# Exploring a minibinder for the biofilm growth-associated repressor

The target is the biofilm growth-associated repressor from Chloroflexota.

Target sequence: MRDENQEPVAALFKALMHPTRIAILDLLREGAQCVCHLEAALDVRQAYVSQQLSVLREAGLVEDERDGLNVYYRVLKPEVYALLDRARAITGTQPMSPLASDQKEACPCPKCASSTLEKQSLERNR

Starting binder: DEYLYNKFKEFDDIYDAYYFAYKYLAIKFNGTDDIAELFPENLSEEEQKEYNSVIDLAEYVLKNQ

Here is the predicted structure of the unmutated complex.
Amino acid sequence: MRDENQEPVAALFKALMHPTRIAILDLLREGAQCVCHLEAALDVRQAYVSQQLSVLREAGLVEDERDGLNVYYRVLKPEVYALLDRARAITGTQPMSPLASDQKEACPCPKCASSTLEKQSLERNR
Amino acid sequence: DEYLYNKFKEFDDIYDAYYFAYKYLAIKFNGTDDIAELFPENLSEEEQKEYNSVIDLAEYVLKNQ
Repeated sequence: MRDENQEPVAALFKALMHPTRIAILDLLREGAQCVCHLEAALDVRQAYVSQQLSVLREAGLVEDERDGLNVYYRVLKPEVYALLDRARAITGTQPMSPLASDQKEACPCPKCASSTLEKQSLERNR
Repeated sequence: DEYLYNKFKEFDDIYDAYYFAYKYLAIKFNGTDDIAELFPENLSEEEQKEYNSVIDLAEYVLKNQ
């Protein structure tokens, strides 16, 4: 009985016990992102990002959604950000910044491509 | 490795093949299928080479099906 109450909390912390997984959660804070977006932001091989996402998914923190050839991830438990914010306060660190506009232009996924085109249109109309 | 080659042929989805690969490598390097304990950047050079070799094989097999 007591182990059933403690093991899920320990499993949560184990899932967070890696800089790349924390960075992934930072990148997902504003909404779902595709695997190629995360690859670009983290500058790592697709398989490495996919491994870290599998860990977060097993922990129940994220879920995947397939859209054709694109796989998107979103956070299931946004309460995790309150925990990370406290950890950031303790360590005096800042979350990973979203991809810059020029990096988004390099990402072929529908969300990044759509955002780039919209931004270019707005800049032209100024 | 013929075992891994034949095993990867069983998958239709590269991400399922990756997931099998992570479990396989976690068992091989750590003695447990707990992929949260598999840290590619902390592996020795020989282990990183094997990690990448297994992933390369998965990608090769799934690309050619």

All structures and binding effects here come from computation rather than measurement.

## 1. I35E

Q: With the starting binder as our reference, what's the verdict on I35E?

A: Unfavourable, with weaker predicted binding. The binder's loop residue I35 rests against the target's S54, V55 and E58. Glutamate gives up that packing and puts a negative charge near E58, which probably repels it.

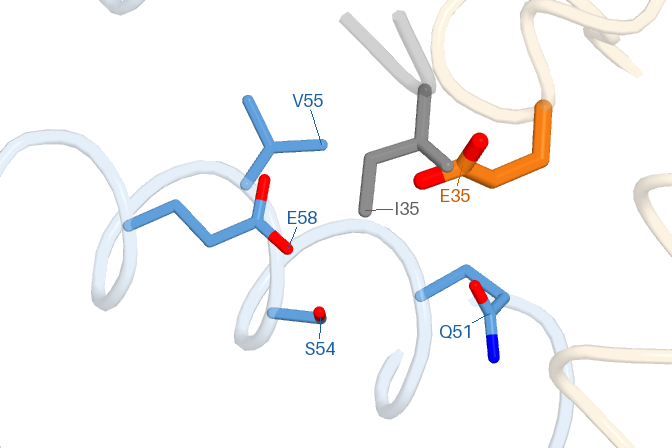
I35E beside target Q51, S54, V55 and E58, with the old side chain gray, the new one orange and target residues blue. Here and below, any dashes link polar atoms that lie close in one sampled model; the description keeps to bonds found in a majority of the models.

## 2. Y15G

Q: Would Y15G help or hurt the interaction?

A: Hurt, the prediction says. Y15, in the binder's second helix, lies against target Q46, S50 and V71. Glycine makes no lasting contact, and nearby binder Y18 loses its hold on Q46. Glycine's flexibility may also unsettle the helix.

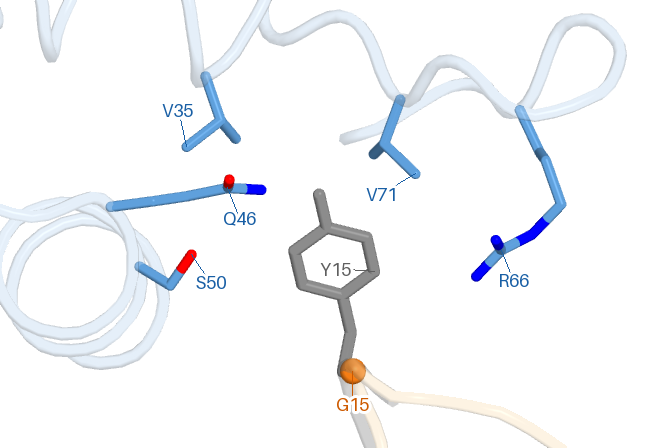
Y15G with target V35, Q46, S50, R66 and V71.

## 3. Y51L

Q: Does Y51L reduce the binder's hold on the target?

A: No, the predicted hold is about the same. Leucine loses the hydrogen bond from Y51, in the binder's third helix, to target Q51. Binder I35 gains a backbone hydrogen bond to that glutamine, perhaps compensating. The reference keeps Y51.

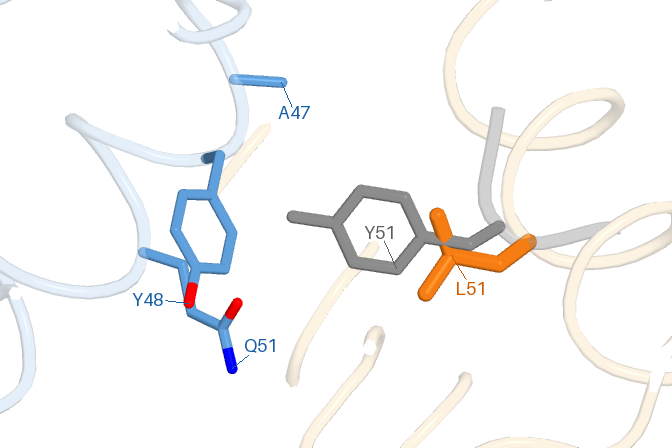
Y51L with target A47, Y48 and Q51.

## 4. Y19F

Q: Is the Y19F variant a better binder than the reference?

A: No, it is predicted to be poorer. Y19, in the binder's second helix, packs against target S54 and E58 and hydrogen-bonds to E58. Phenylalanine preserves the packing but cannot form the bond, suggesting that the hydroxyl matters.

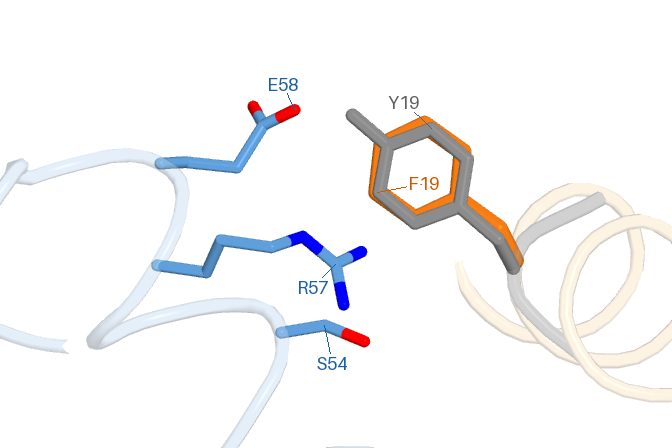
Y19F with target S54, R57 and E58.

## 5. I35P

Q: What's the verdict on I35P?

A: Unfavourable: computed binding weakens. Proline only grazes target Q51 and V55, and binder K23 loses its salt bridge to target E58. The compact, rigid ring probably cannot fill isoleucine's place in the loop.

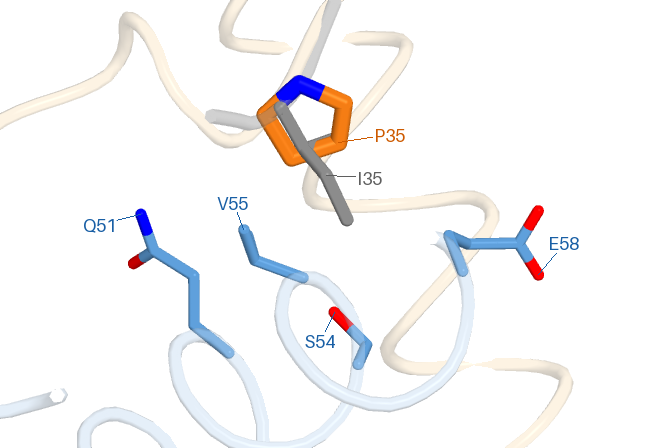
I35P with target Q51, S54, V55 and E58.

## 6. I55K

Q: Would I55K help or hurt?

A: Hurt, and badly, in the prediction. I55, in the binder's third helix, sits against target R45 and A47. A positive lysine beside that arginine is plausibly unwelcome, but the variant has no reliable modelled pose, so its contacts cannot confirm this.

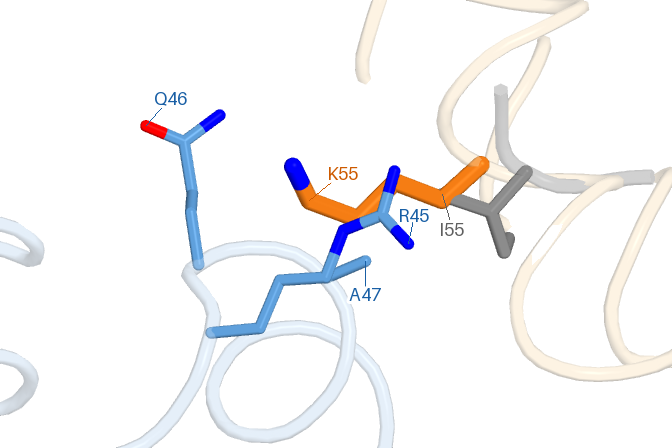
I55K overlaid on the reference's pose, with target R45, Q46 and A47.

## 7. Y22F

Q: Does Y22F loosen the binder's grip?

A: No, the predicted grip becomes firmer. Y22, in the binder's second helix, packs against target S50 and Q51 and hydrogen-bonds to S50 and the backbone of A47 and Q51. Phenylalanine drops those bonds but nestles against all three residues. Perhaps the bonds never repaid the cost of taking the hydroxyl out of water. This variant becomes the reference.

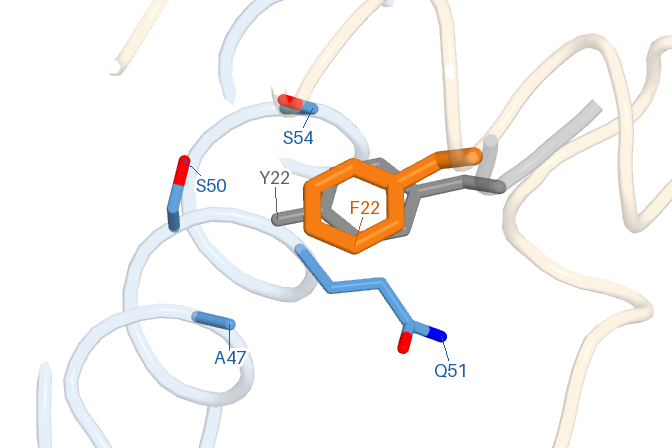
Y22F with target A47, S50, Q51 and S54.

## 8. D34E

Q: Does D34E make a better binder than the reference?

A: Yes, it is predicted to bind better. Both acids form a salt bridge from the binder's loop to target K14, so the contacts do not explain the gain, though glutamate's extra length may ease the reach. D34E joins Y22F in the reference.

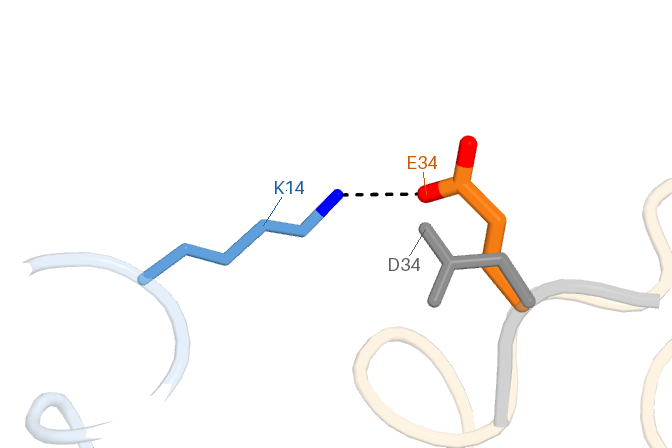
D34E with target K14.

## 9. E41V

Q: What's the verdict on E41V?

A: Very unfavourable, with much weaker predicted binding. In the reference, binder loop residue E41 hydrogen-bonds to target H18 and Y48. Short, nonpolar valine engages neither, suggesting that this patch wants a polar partner.

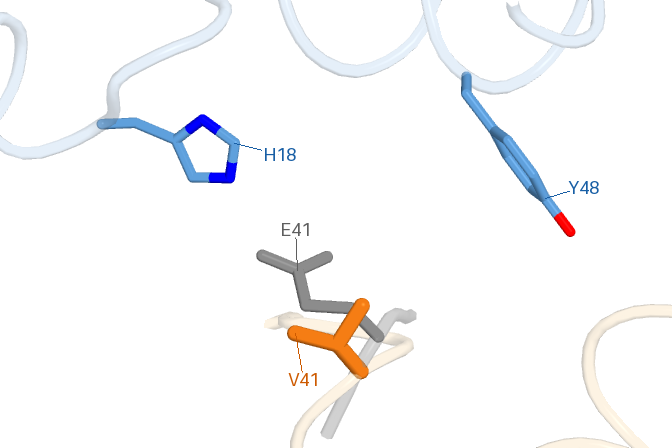
E41V with target H18 and Y48.

## 10. Y18L

Q: Would Y18L help or hurt the interaction?

A: It is predicted to hurt considerably. Y18, in the binder's second helix, covers target Q46, A47 and S50 and hydrogen-bonds to Q46. Leucine merely brushes S50, while binder Y15 and F22 also lose some packing. The large ring seems to support this whole helix face.

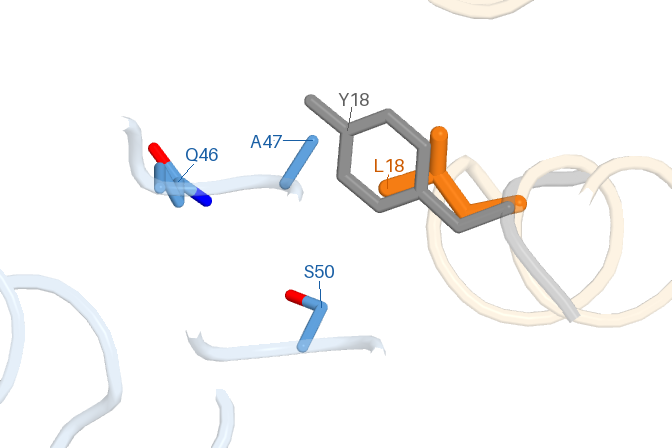
Y18L with target Q46, A47 and S50.

## 11. E34L

Q: Does E34L reduce the binder's hold?

A: Yes, the modelled hold drops sharply. Leucine forfeits the loop's salt bridge from E34 to target K14 and finds no stable contact instead. Since aspartate and glutamate both fare better, negative charge appears to be the key.

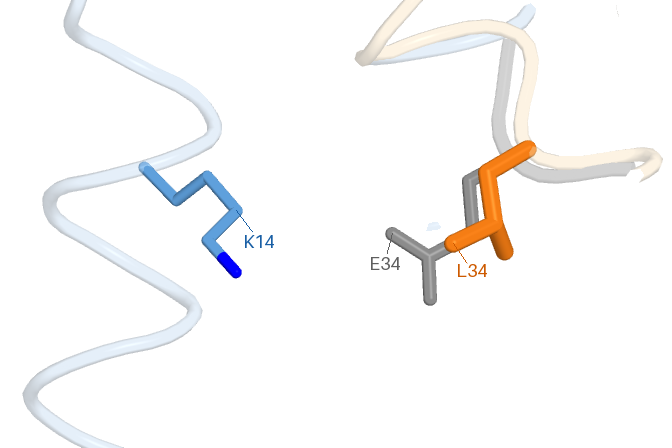
E34L with target K14.

## 12. E37V

Q: Is the E37V variant a better binder than the reference?

A: No, it is computed to be poorer. Binder loop residue E37 both packs against target K14 and forms a salt bridge with it. Valine keeps only the packing. A new backbone hydrogen bond from binder A36 to target R21 apparently cannot compensate.

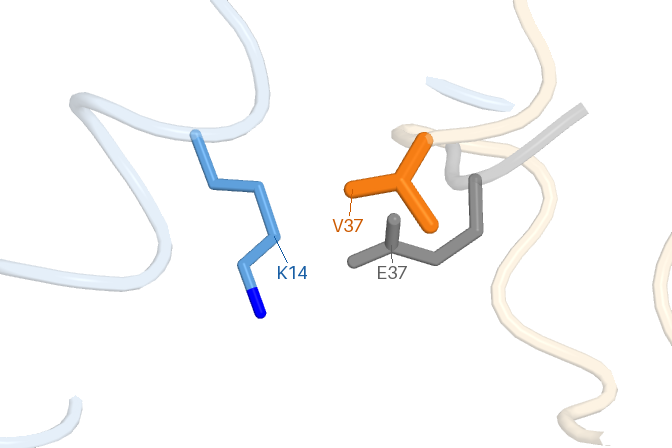
E37V with target K14.

## 13. I35N

Q: What's the verdict on I35N?

A: Strongly unfavourable: predicted binding falls a long way. Binder I35 now leans on target Q51 and V55. Asparagine trades this for a hydrogen bond to target S54, and binder L38 and P40 slip off Q51. Alongside I35E and I35P, this suggests that the loop needs substantial hydrophobic packing here.

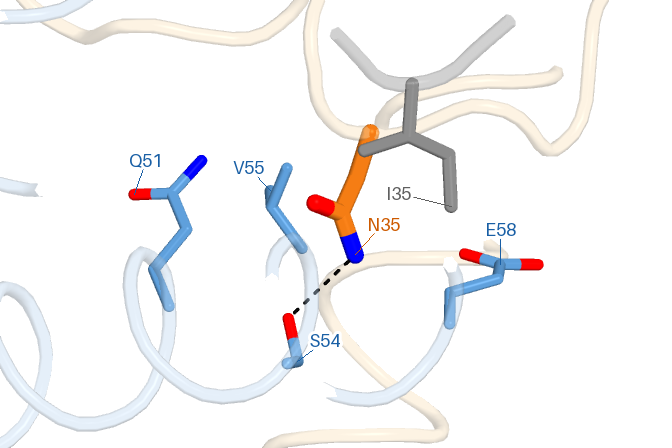
I35N with target Q51, S54, V55 and E58.

## 14. A36W

Q: Would A36W help or hurt?

A: Hurt, by the prediction. Tryptophan touches target K14 and V55, just as the loop's alanine does, but binder E34 and E37 lose their salt bridges to K14. The bulky ring probably crowds that pairing.

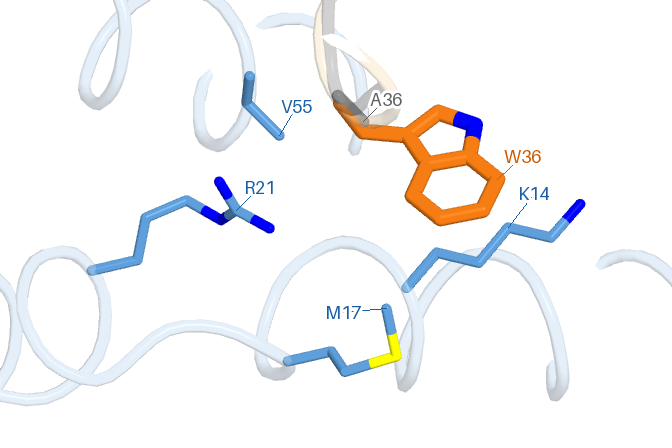
A36W with target K14, M17, R21 and V55.

## 15. Y19N

Q: Does Y19N weaken the binder's grip?

A: Yes, the predicted grip is far weaker. Asparagine only skims target S54 and R57, losing tyrosine's packing and its hydrogen bond to target E58. Y19F kept the ring and suffered less against its own reference, so both ring and hydroxyl likely contribute.

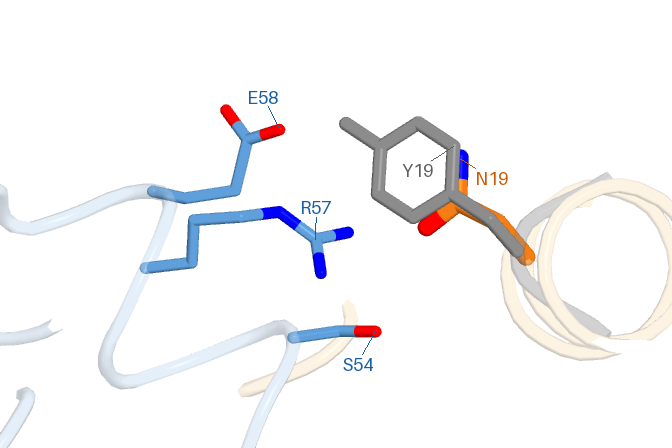
Y19N with target S54, R57 and E58.

## 16. K23R

Q: Does K23R make a better binder than the reference?

A: No, it is predicted to be much poorer. K23, in the binder's second helix, forms a salt bridge with target E58. Arginine keeps the charge yet makes no steady contact, perhaps because its broader tip fits poorly.

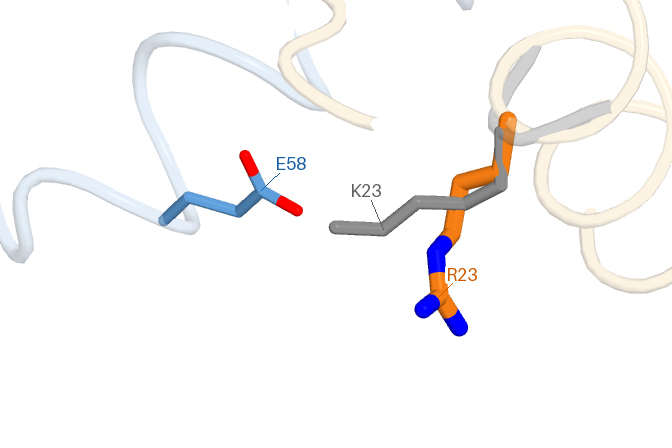
K23R with target E58.

## 17. F39E

Q: What's the verdict on F39E?

A: Favourable: predicted binding improves. Binder loop residue F39 simply rests on target H18. Glutamate packs against target H18 and Y48 and hydrogen-bonds to both, and to Q52. Satisfying this polar cluster seems to outweigh some packing lost at binder F22, E37 and P40. The mutation is kept.

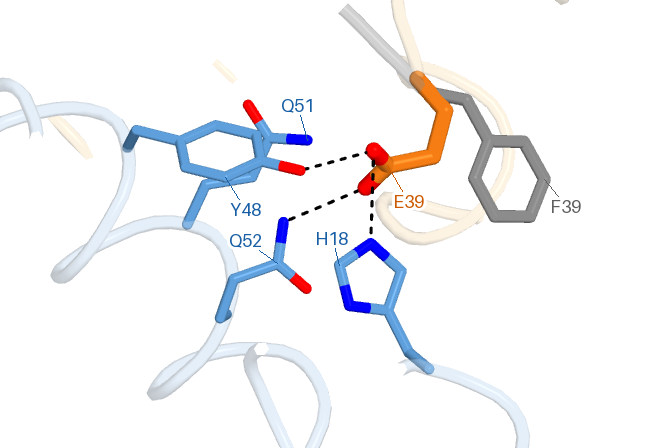
F39E with target H18, Y48, Q51 and Q52.

## What the target wants

The best design carries Y22F+D34E+F39E. It is predicted to bind far better than the starting binder, with a confidently modelled interface.

Final binder: DEYLYNKFKEFDDIYDAYYFAFKYLAIKFNGTDEIAELEPENLSEEEQKEYNSVIDLAEYVLKNQ

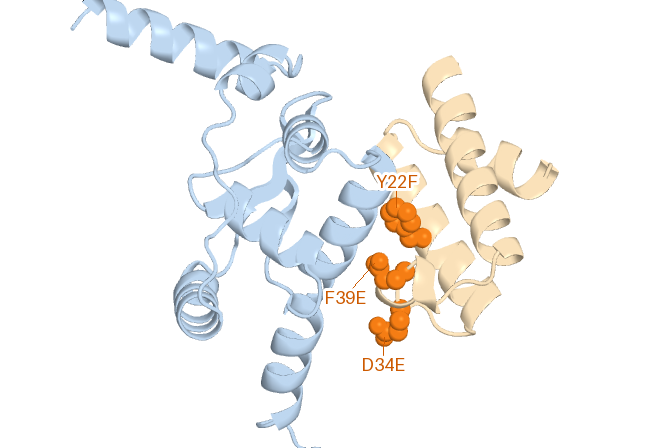
The final complex, with the target pale blue, the binder pale orange and side chains that differ from the start as orange spheres.

The predictions favor an aromatic face on the binder's second helix, lying along the target from Q46 to E58. That means tyrosine at 15, 18 and 19, phenylalanine at 22, and lysine at 23 to pair with target E58. Hydroxyls need judging individually: the one at 19 appears useful, while 22 does better without.

In the binder's loop, they favor isoleucine at 35 and a small alanine at 36, both against target V55, with glutamate at 39 facing target H18, Y48 and Q52. Glutamates at 34, 37 and 41 also fare better than nonpolar replacements, although these were tested before F39E and make no steady contacts in the final model.

On the third helix, binder I55 packs beside target R45, which binder N52, D56 and E59 engage through polar contacts. Binder D13 and D16 pair with target R66. Of these, only I55 was tested. Nearby, binder position 51 tolerates leucine.

The predictions argue against shrinking the aromatic side chains, replacing I35 with proline or a polar residue, adding bulk at 36, or placing lysine at 55. Even a swap that preserves charge, such as K23R, can be costly.